Residue replacements in a minibinder designed against NapF

The target is the ferredoxin-type protein NapF from an unclassified Ruegeria, possibly a single domain of it.

Target sequence: MSAARFATSSRRSVLTGRGAVIRPPWSTEASVMEKCTSCGDCVAACPEAILVPGPGRTPVVDFRQGECTFCGRCAETCAEAVFTDVSERPWTLVASIDPGCMMTSGISCQLCRDSCEEQALRLDFTQRPVGRIVIKAEACTGCGACLATCPVDAITLSPNETANV

Starting binder sequence: SELSDEEMVERVFEILREYPAFRRHYRLFREFRNSEEFRRGERFQFRYFRRYGDRLSFYDKFFILYMYVRKEAFRFFRRHGVSYEELEER

Co-folded model of the target and the binder:
């Protein structure tokens, strides 16, 4: 694996790992498109600096910058009705592990599992060559911490269409 | 022969020091080495190696550590204003 490949892939996927934009926690594509004034206040307020200007200068998440701590500052600073109550579920994002995971190539790595505070990642010993990490979607908050620990950026976040809202 | 966990970290930093962006920004690279971000990651890696190290080859440990420290250094540099383009520059 080369540094150029990882850096290039991350830059091309700066907004999402799958091509779709990810909106801030407690917001939706609909609420942003209906209510956002593109003021940039939420982008400036994020202490992890993971919010960046997206299409139309509307906010999107860039997990290359870090993880979401669910602090709520983006919702607090917004003068519009873009964000729901921060006591509600922030989003339906769930992690998935791409084939680029080092375990696929026989390197025994569990950094993502060991770093997950929600214990949403489990080692499946039955998978060759050295096992696989499997995700319990119902326990995953979508925070992106596992992306930060992954040495090869093999983890992406995407909406879980079957999650309860 | 195999290096200790601390010796592996030292070797990783010796290798990374020669990476072009880290050499060009050596003061920032030194700040990263002394940062709480690095120390937290180091403690996590050592705890991980202690817990699972008997099932990890030396190659597995070294590769995991190298890739982790490099990624964390890139994140540190980005937070301090170094662009992706500059990090990739030879």
């Amino acid at each position: 694996m080369s540094a150029a490949r990882f850096a290039t892939s991350s830059r091309r996927s700066v907004l999402t790992g799958r091509g779709a934009v990810i909106r801030p926690p407690w917001s939706t594509e609909a609420s942003v498109m209906e209510k956002c004034t593109s003021c940039g206040d939420c982008v400036a307020a994020c202490p992890e600096a993971i919010l960046v200007p997206g299409p139309g200068r509307t906010p999107v998440v860039d997990f290359r910058q870090g993880e979401c701590t669910f602090c709520g500052r983006c919702a607090e600073t917004c003068a519009e009705a873009v964000f729901t109550d921060v006591s509600e579920r922030p989003w339906t994002l769930v992690a998935s592990i791409d084939p680029g995971c080092m375990m696929t190539s026989g390197i025994s790595c569990q950094l993502c599992r060991d770093s997950c505070e929600e214990q949403a990642l489990r080692l499946d010993f039955t998978q060759r060559p050295v096992g696989r990490i499997v995700i319990k979607a119902e326990a995953c908050t979508g925070c992106g911490a596992c992306l930060a620990t992954c040495p090869v950026d093999a983890i992406t976040l995407s909406p879980n269409e079957t999650a309860n809202v | 022969s195999e290096l200790s966990d601390e010796e592996m970290v030292e070797r990783v930093f010796e290798i990374l020091r020669e990476y072009p962006a880290f050499r060009r920004h050596y003061r920032l690279f030194r700040e990263f080495r002394n940062s709480e971000e690095f120390r937290r990651g180091e403690r996590f890696q050592f705890r991980y190696f202690r817990r699972y190290g008997d099932r990890l080859s030396f190659y597995d440990k070294f590769f995991i550590l190298y890739m982790y420290v490099r990624k964390e250094a890139f994140r540190f540099f980005r937070r301090h204003g170094v662009s992706y383009e500059e990090l990739e520059e030879r």

All structures and binding effects described here come from computation, and none has been measured.

Step 1. Replacing binder Asp60 with Ser lowers the predicted affinity. The replacement trades a carboxylate in helix 5 for a small neutral hydroxyl. Neither version docks in a reliable orientation, so no contact can account for the decline. The starting design remains the parent sequence.

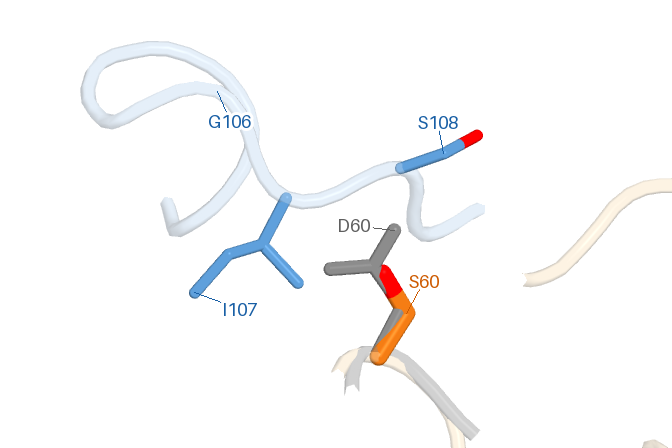
Asp60 to Ser beside target Gly106, Ile107 and Ser108, with the old side chain in gray, the new one in orange and target residues in blue. The close-ups each come from a single predicted structure, whose polar contacts are dashed; the text counts only contacts that most of the models share.

Step 2. With binder Arg70 changed to Ile, predicted binding drops. A long cationic side chain in helix 5 gives way to a branched hydrocarbon, but the placement on the target is uncertain before and after, leaving the cause unknown. Arg70 is retained.

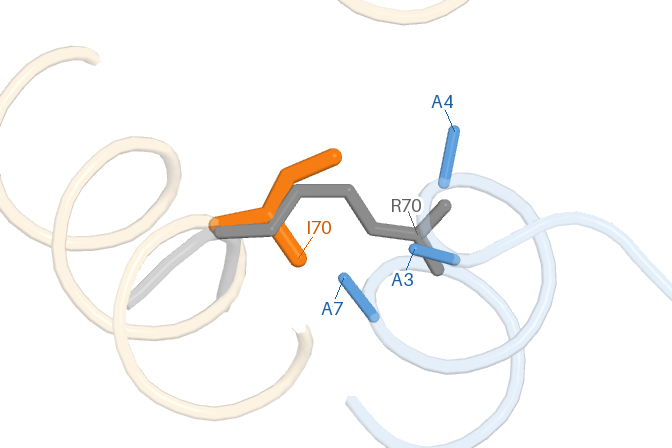
Arg70 to Ile near target Ala3, Ala4 and Ala7, with the old binder superposed on the new pose.

Step 3. The binder mutant combining Phe44 to Leu, Arg51 to Glu and Tyr84 to Asn shows diminished binding in the model. Helix 4 loses an aromatic ring and has a charge reversed, while helix 6 loses another ring. No dependable complex emerges and the effects cannot be separated, so the set is discarded.

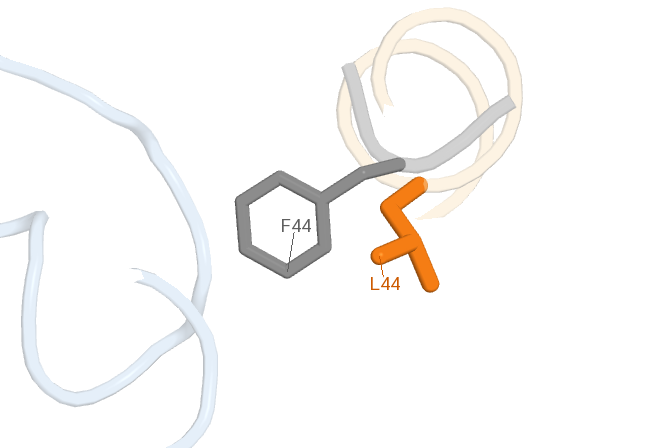
Phe44 to Leu, with the old binder superposed on the new pose and no target residue close enough to draw.

Step 4. For binder Lys71 to Phe, the computed affinity is reduced. This helix 5 position exchanges a flexible amine for a rigid nonpolar ring. The binder still has no well-defined site on the target, and the parent sequence is kept.

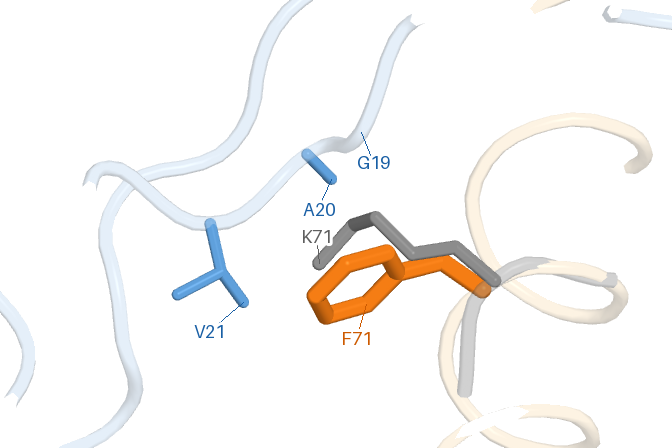
Lys71 to Phe near target Gly19, Ala20 and Val21, with the old binder superposed on the new pose.

Step 5. Given binder Lys71 to Glu, modelled binding falls. The side chain stays polar but its charge is reversed. Docking is again too uncertain to identify a repelling partner or a lost bond, and Glu is not adopted.

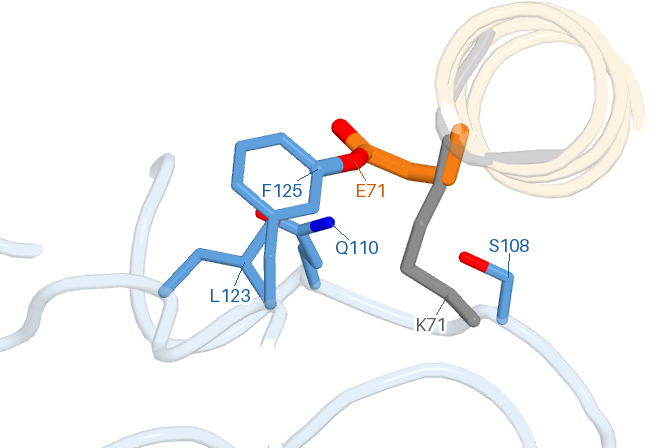
Lys71 to Glu near target Ser108, Gln110, Leu123 and Phe125, with the old binder superposed on the new pose.

Step 6. The binder mutant Lys71 to Leu is predicted to bind less well. Aromatic, acidic and aliphatic replacements have now all fared worse than Lys. This suggests a role for its positive charge or reach, although no trustworthy pose is available to show it. Lys71 stays.

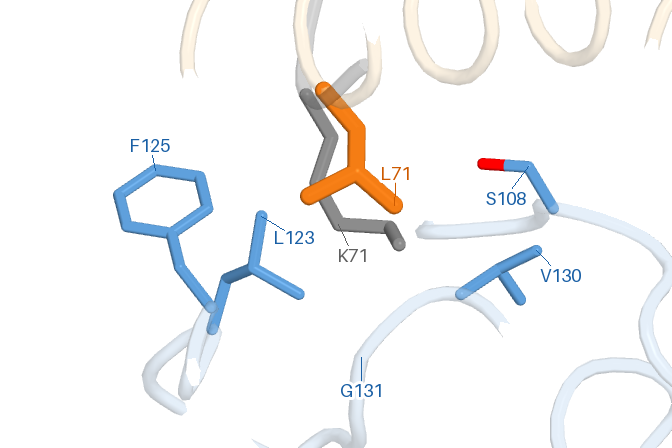
Lys71 to Leu near target Ser108, Leu123, Phe125 and Val130, with the old binder superposed on the new pose.

Step 7. For binder Gln45 to Leu, the predicted affinity is greatly improved. The binder now adopts a well-defined pose, in which Leu45 on helix 4 rests against target Leu111. Exchanging a polar amide for a hydrocarbon plausibly lets this helix cover the exposed leucine without burying unpaired polar atoms. This variant becomes the parent sequence.

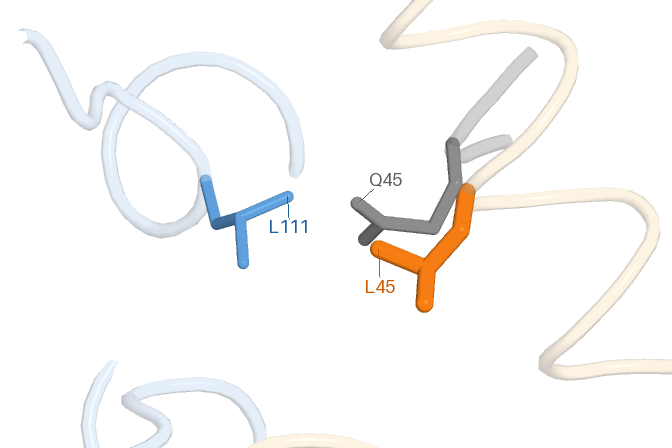
Gln45 to Leu beside target Leu111.

Step 8. With binder Tyr52 to Phe, Leu56 to Trp and Asp60 to Met, predicted binding drops sharply. In the parent sequence, Tyr52 on helix 4 lies against target Asp114, loop residue Leu56 against target Ser108, and Asp60 against target Ile107. The variant has no reliable pose. Crowding by Trp or the loss of polar groups could be responsible, but no single cause is isolated. The replacements are rejected.

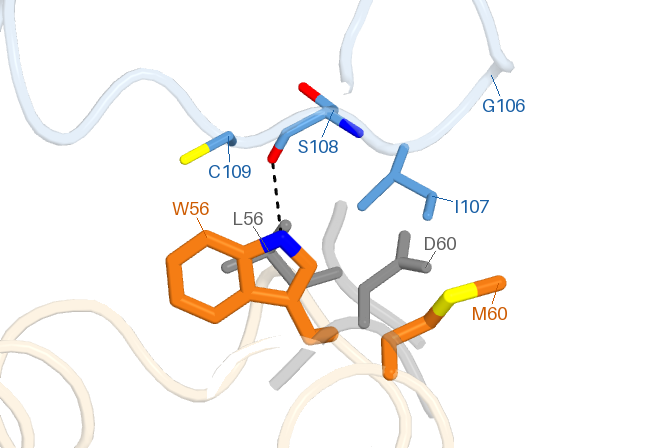
Leu56 to Trp and Asp60 to Met beside target Gly106, Ile107, Ser108 and Cys109.

Step 9. The binder mutant carrying Phe63 to Leu, Ile64 to Met and Arg78 to Leu has weaker computed binding. The pose shifts. Position 63 keeps target Met102 but exchanges Ile107 for Ala3 and Phe6, while position 64 adds target Leu111 to its contacts with Met102, Ile107 and Cys109. Arg78 had a hydrogen bond to target Gln65, whereas Leu78 only grazes target Arg64. Binder Tyr59, Tyr66 and Tyr68 gain contact with target Met1, Ala3 and Thr149, respectively. The added packing may fail to offset the lost bond or the displacement, and the parent sequence stands.

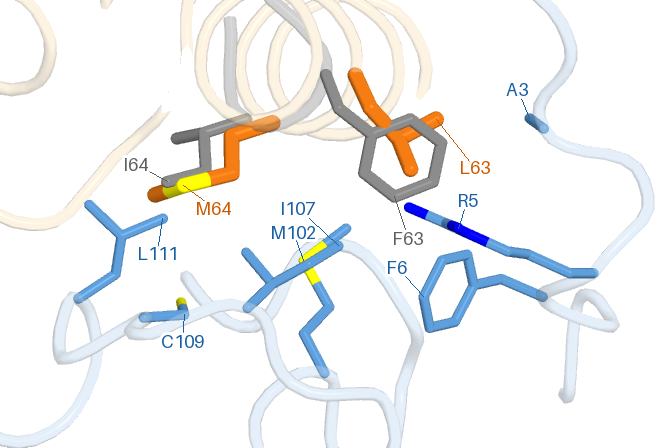
Ile64 to Met and Phe63 to Leu among target Ala3, Phe6, Met102, Ile107, Cys109 and Leu111.

Step 10. For binder Asp60 to Glu, the expected affinity is improved. Both side chains lie against target Ile107, but Glu also forms a hydrogen bond to the backbone of target Ser108. Its extra methylene probably brings the carboxylate within reach of this loop while preserving the charge. Glu60 is carried forward.

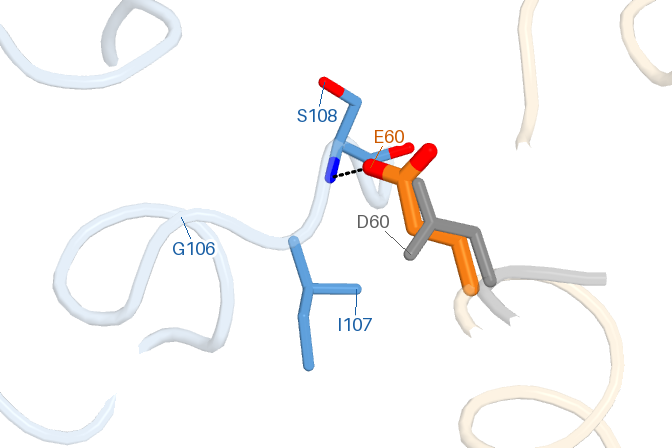
Asp60 to Glu beside target Gly106, Ile107 and Ser108.

Step 11. Given binder Glu60 to Tyr, modelled binding falls steeply. The pose that allowed contact with target Ile107 and the Ser108 backbone is no longer reliably found. A bulky ring is probably a poor substitute for a flexible carboxylate so close to the target's main chain. Glu60 is retained.

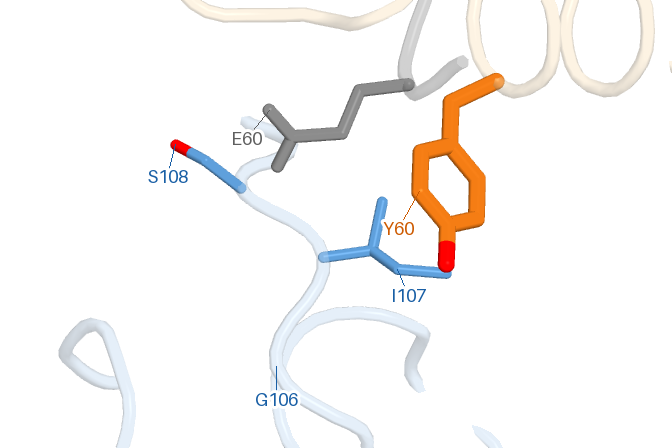
Glu60 to Tyr beside target Gly106, Ile107 and Ser108.

Step 12. The binder mutant with Tyr48 to Leu, Arg70 to Tyr and Tyr84 to Glu shows greatly diminished predicted binding. In the parent sequence, Tyr48 on helix 4 hydrogen-bonds to the backbone of target Gln110 and contacts Gln110, Leu111 and Asp114. Binder Tyr84 both bonds to and leans on target Arg64, while binder Arg70 has no stable partner. The variant lacks a defined pose. Removal of the tyrosines is a plausible cause, although the replacements are not tested separately here. None is kept.

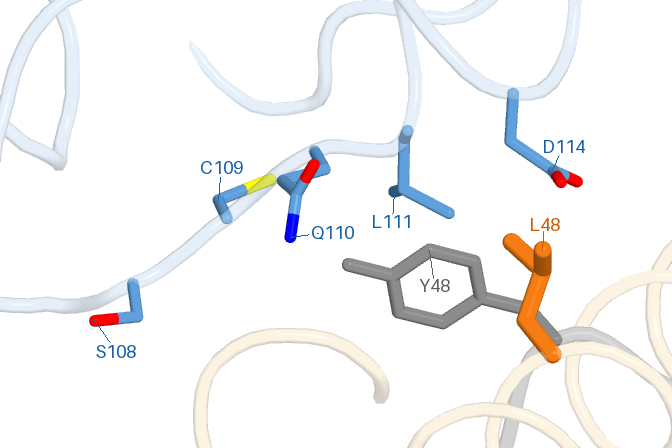
Tyr48 to Leu near target Gln110, Leu111 and Asp114, with the variant superposed on the earlier design's pose.

Step 13. For binder Glu89 to Ile, the predicted affinity is essentially unaltered. Neither side chain at this loop position near the C terminus holds a lasting contact with the target, which probably explains the tolerance. A hydrogen bond appears between binder Tyr84 and target Gln65 without evident benefit. The parent sequence keeps Glu89.

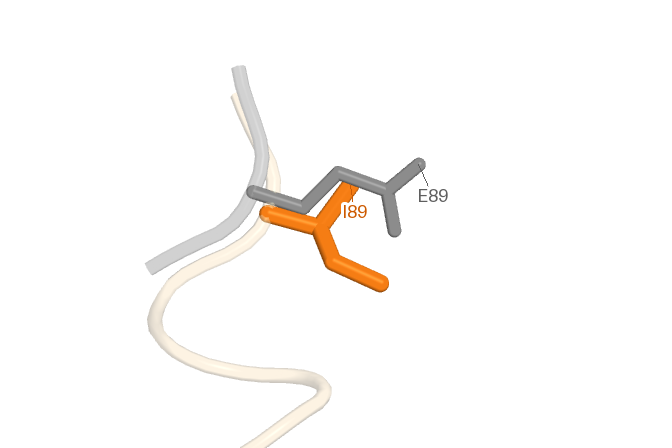
Glu89 to Ile, with no target residue close enough to draw.

Step 14. With binder Tyr48 to Asn, Lys71 to Leu and Glu88 to Asp, computed binding drops markedly. In the parent sequence, Lys71 hydrogen-bonds to the backbone of target Leu147, Ala148 and Cys150, lies along Ala148 and Pro151, and forms a salt bridge with Asp153. Leu cannot supply these polar interactions, consistent with the earlier results at this position. Asn also lacks the reach and ring surface of Tyr48, whereas Glu88 only brushes target Ser10. The variant has no dependable pose, and the loss cannot be apportioned. The set is discarded.

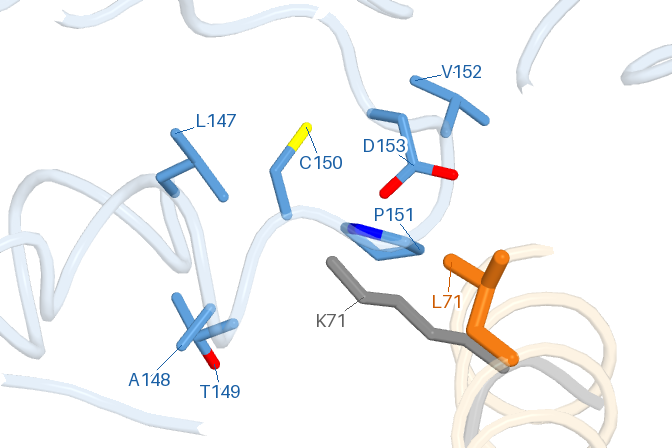
Lys71 to Leu near target Leu147, Ala148, Cys150, Pro151 and Asp153, with the variant superposed on the earlier design's pose.

Step 15. The binder mutant combining Val12 to Ala, Phe63 to Met and Met67 to Tyr shows enhanced binding in the model. Tyr67 keeps the contacts of Met with target Met102, Pro151 and Val152, and adds packing against Phe6 and a hydrogen bond to the Ala3 backbone. Met63 keeps target Phe6 and Ile107 but exchanges Met102 for Met1. Position 12, in helix 1, has no stable target contact in either form.

Elsewhere, binder Tyr59 gains contact with target Ile107, and binder Glu60 and Glu88 gain hydrogen bonds to target Ser108 and the Ser10 backbone, respectively. Binder Ile64 loses target Met102. A ring that covers a nonpolar patch and bonds at its edge may explain the gain, but Tyr67 cannot be credited alone. All three replacements enter the parent sequence.

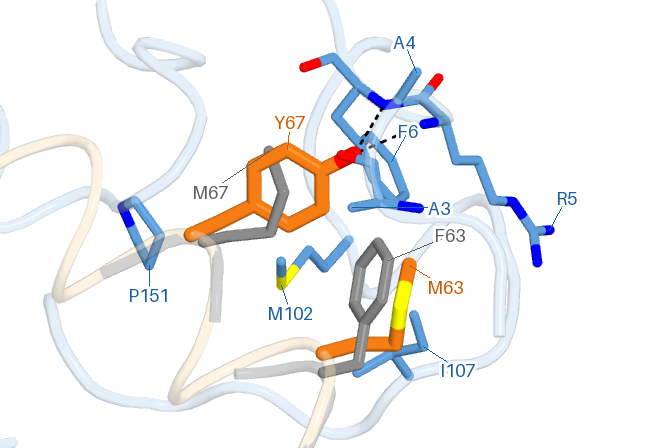
Met67 to Tyr and Phe63 to Met among target Ala3, Phe6, Met102, Ile107 and Pro151.

Step 16. For binder Tyr66 to Ile, Tyr67 to Gln and Tyr68 to Ile, the predicted affinity is severely compromised. Position 66 loses target Ala3. Gln67 retains target Pro151 and Val152 but loses Phe6, Met102 and the bond to Ala3, while Ile68 retains Pro151 and adds Leu111. Binder Glu60 loses a bond to target Ser108, binder Ile64 exchanges target Ile107 for Met102, and binder Arg75 no longer rests on target Gln65. Binder Arg70 gains a bond to the target Pro151 backbone and a salt bridge with Asp153. These gains apparently cannot make up for the lost aromatic coverage, particularly of the target's N-terminal segment, and the variant is rejected.

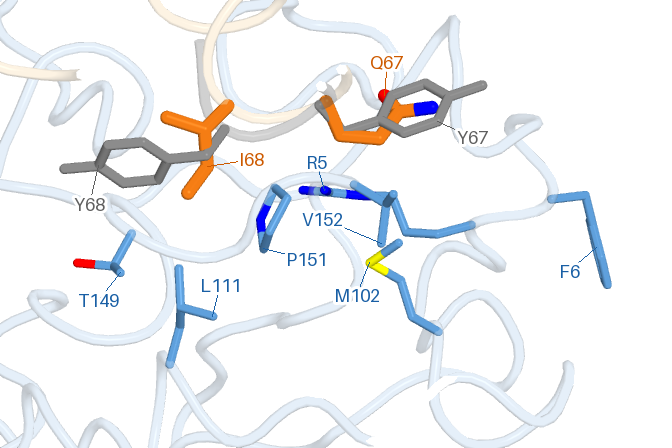
Tyr67 to Gln and Tyr68 to Ile among target Phe6, Met102, Leu111, Pro151 and Val152.

The best design is that of step 15, which carries Val12 to Ala, Gln45 to Leu, Asp60 to Glu, Phe63 to Met and Met67 to Tyr. It is predicted to bind far better than the starting design, through a confidently modelled interface.

Final binder sequence: SELSDEEMVERAFEILREYPAFRRHYRLFREFRNSEEFRRGERFLFRYFRRYGDRLSFYEKFMILYYYVRKEAFRFFRRHGVSYEELEER

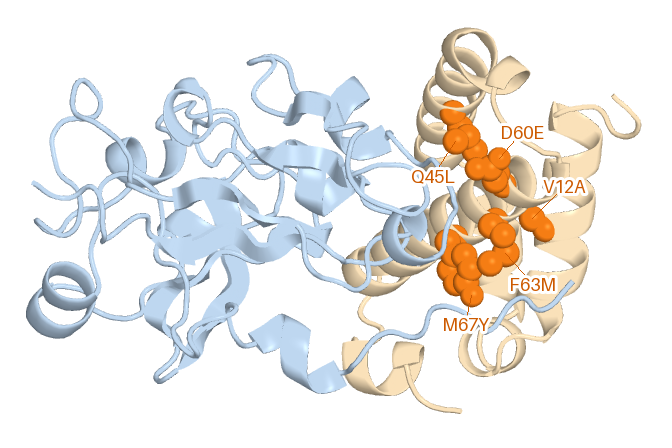
The final complex, with the target in pale blue, the binder in pale orange and side chains that differ from the start as orange spheres.

The predictions favor a binder with a nonpolar and aromatic center bordered by polar anchors. On helix 5, Met63, Ile64, Tyr67 and Tyr68 together cover target Phe6, Met102, Ile107, Leu111, Pro151 and Val152, while Phe62 and Tyr66 meet target Met1 and Ala3. On helix 4, Phe44 and Tyr48 cover target Leu111, and Arg51 pairs with target Asp114. Leu is preferred to Gln at binder position 45, although it is not among the steady contacts of the final model.

The favored anchors are long enough to reach the target's backbone: Glu60 for Ser108, Lys71 for Leu147 and Cys150 with Asp153 nearby, and the hydroxyls of Tyr48 and Tyr67 for Gln110 and Ala3. At the edge, binder Arg75, Arg79, Tyr84 and Glu88 engage target Asp62, Arg64, Gln65 and Thr8 to Ser10. The predictions argue against Ser or a bulky ring at binder position 60, against nonpolar or acidic residues at 71, and against Ile at 70. Removing the interface tyrosines also appears unfavorable, though that evidence comes only from combined replacements.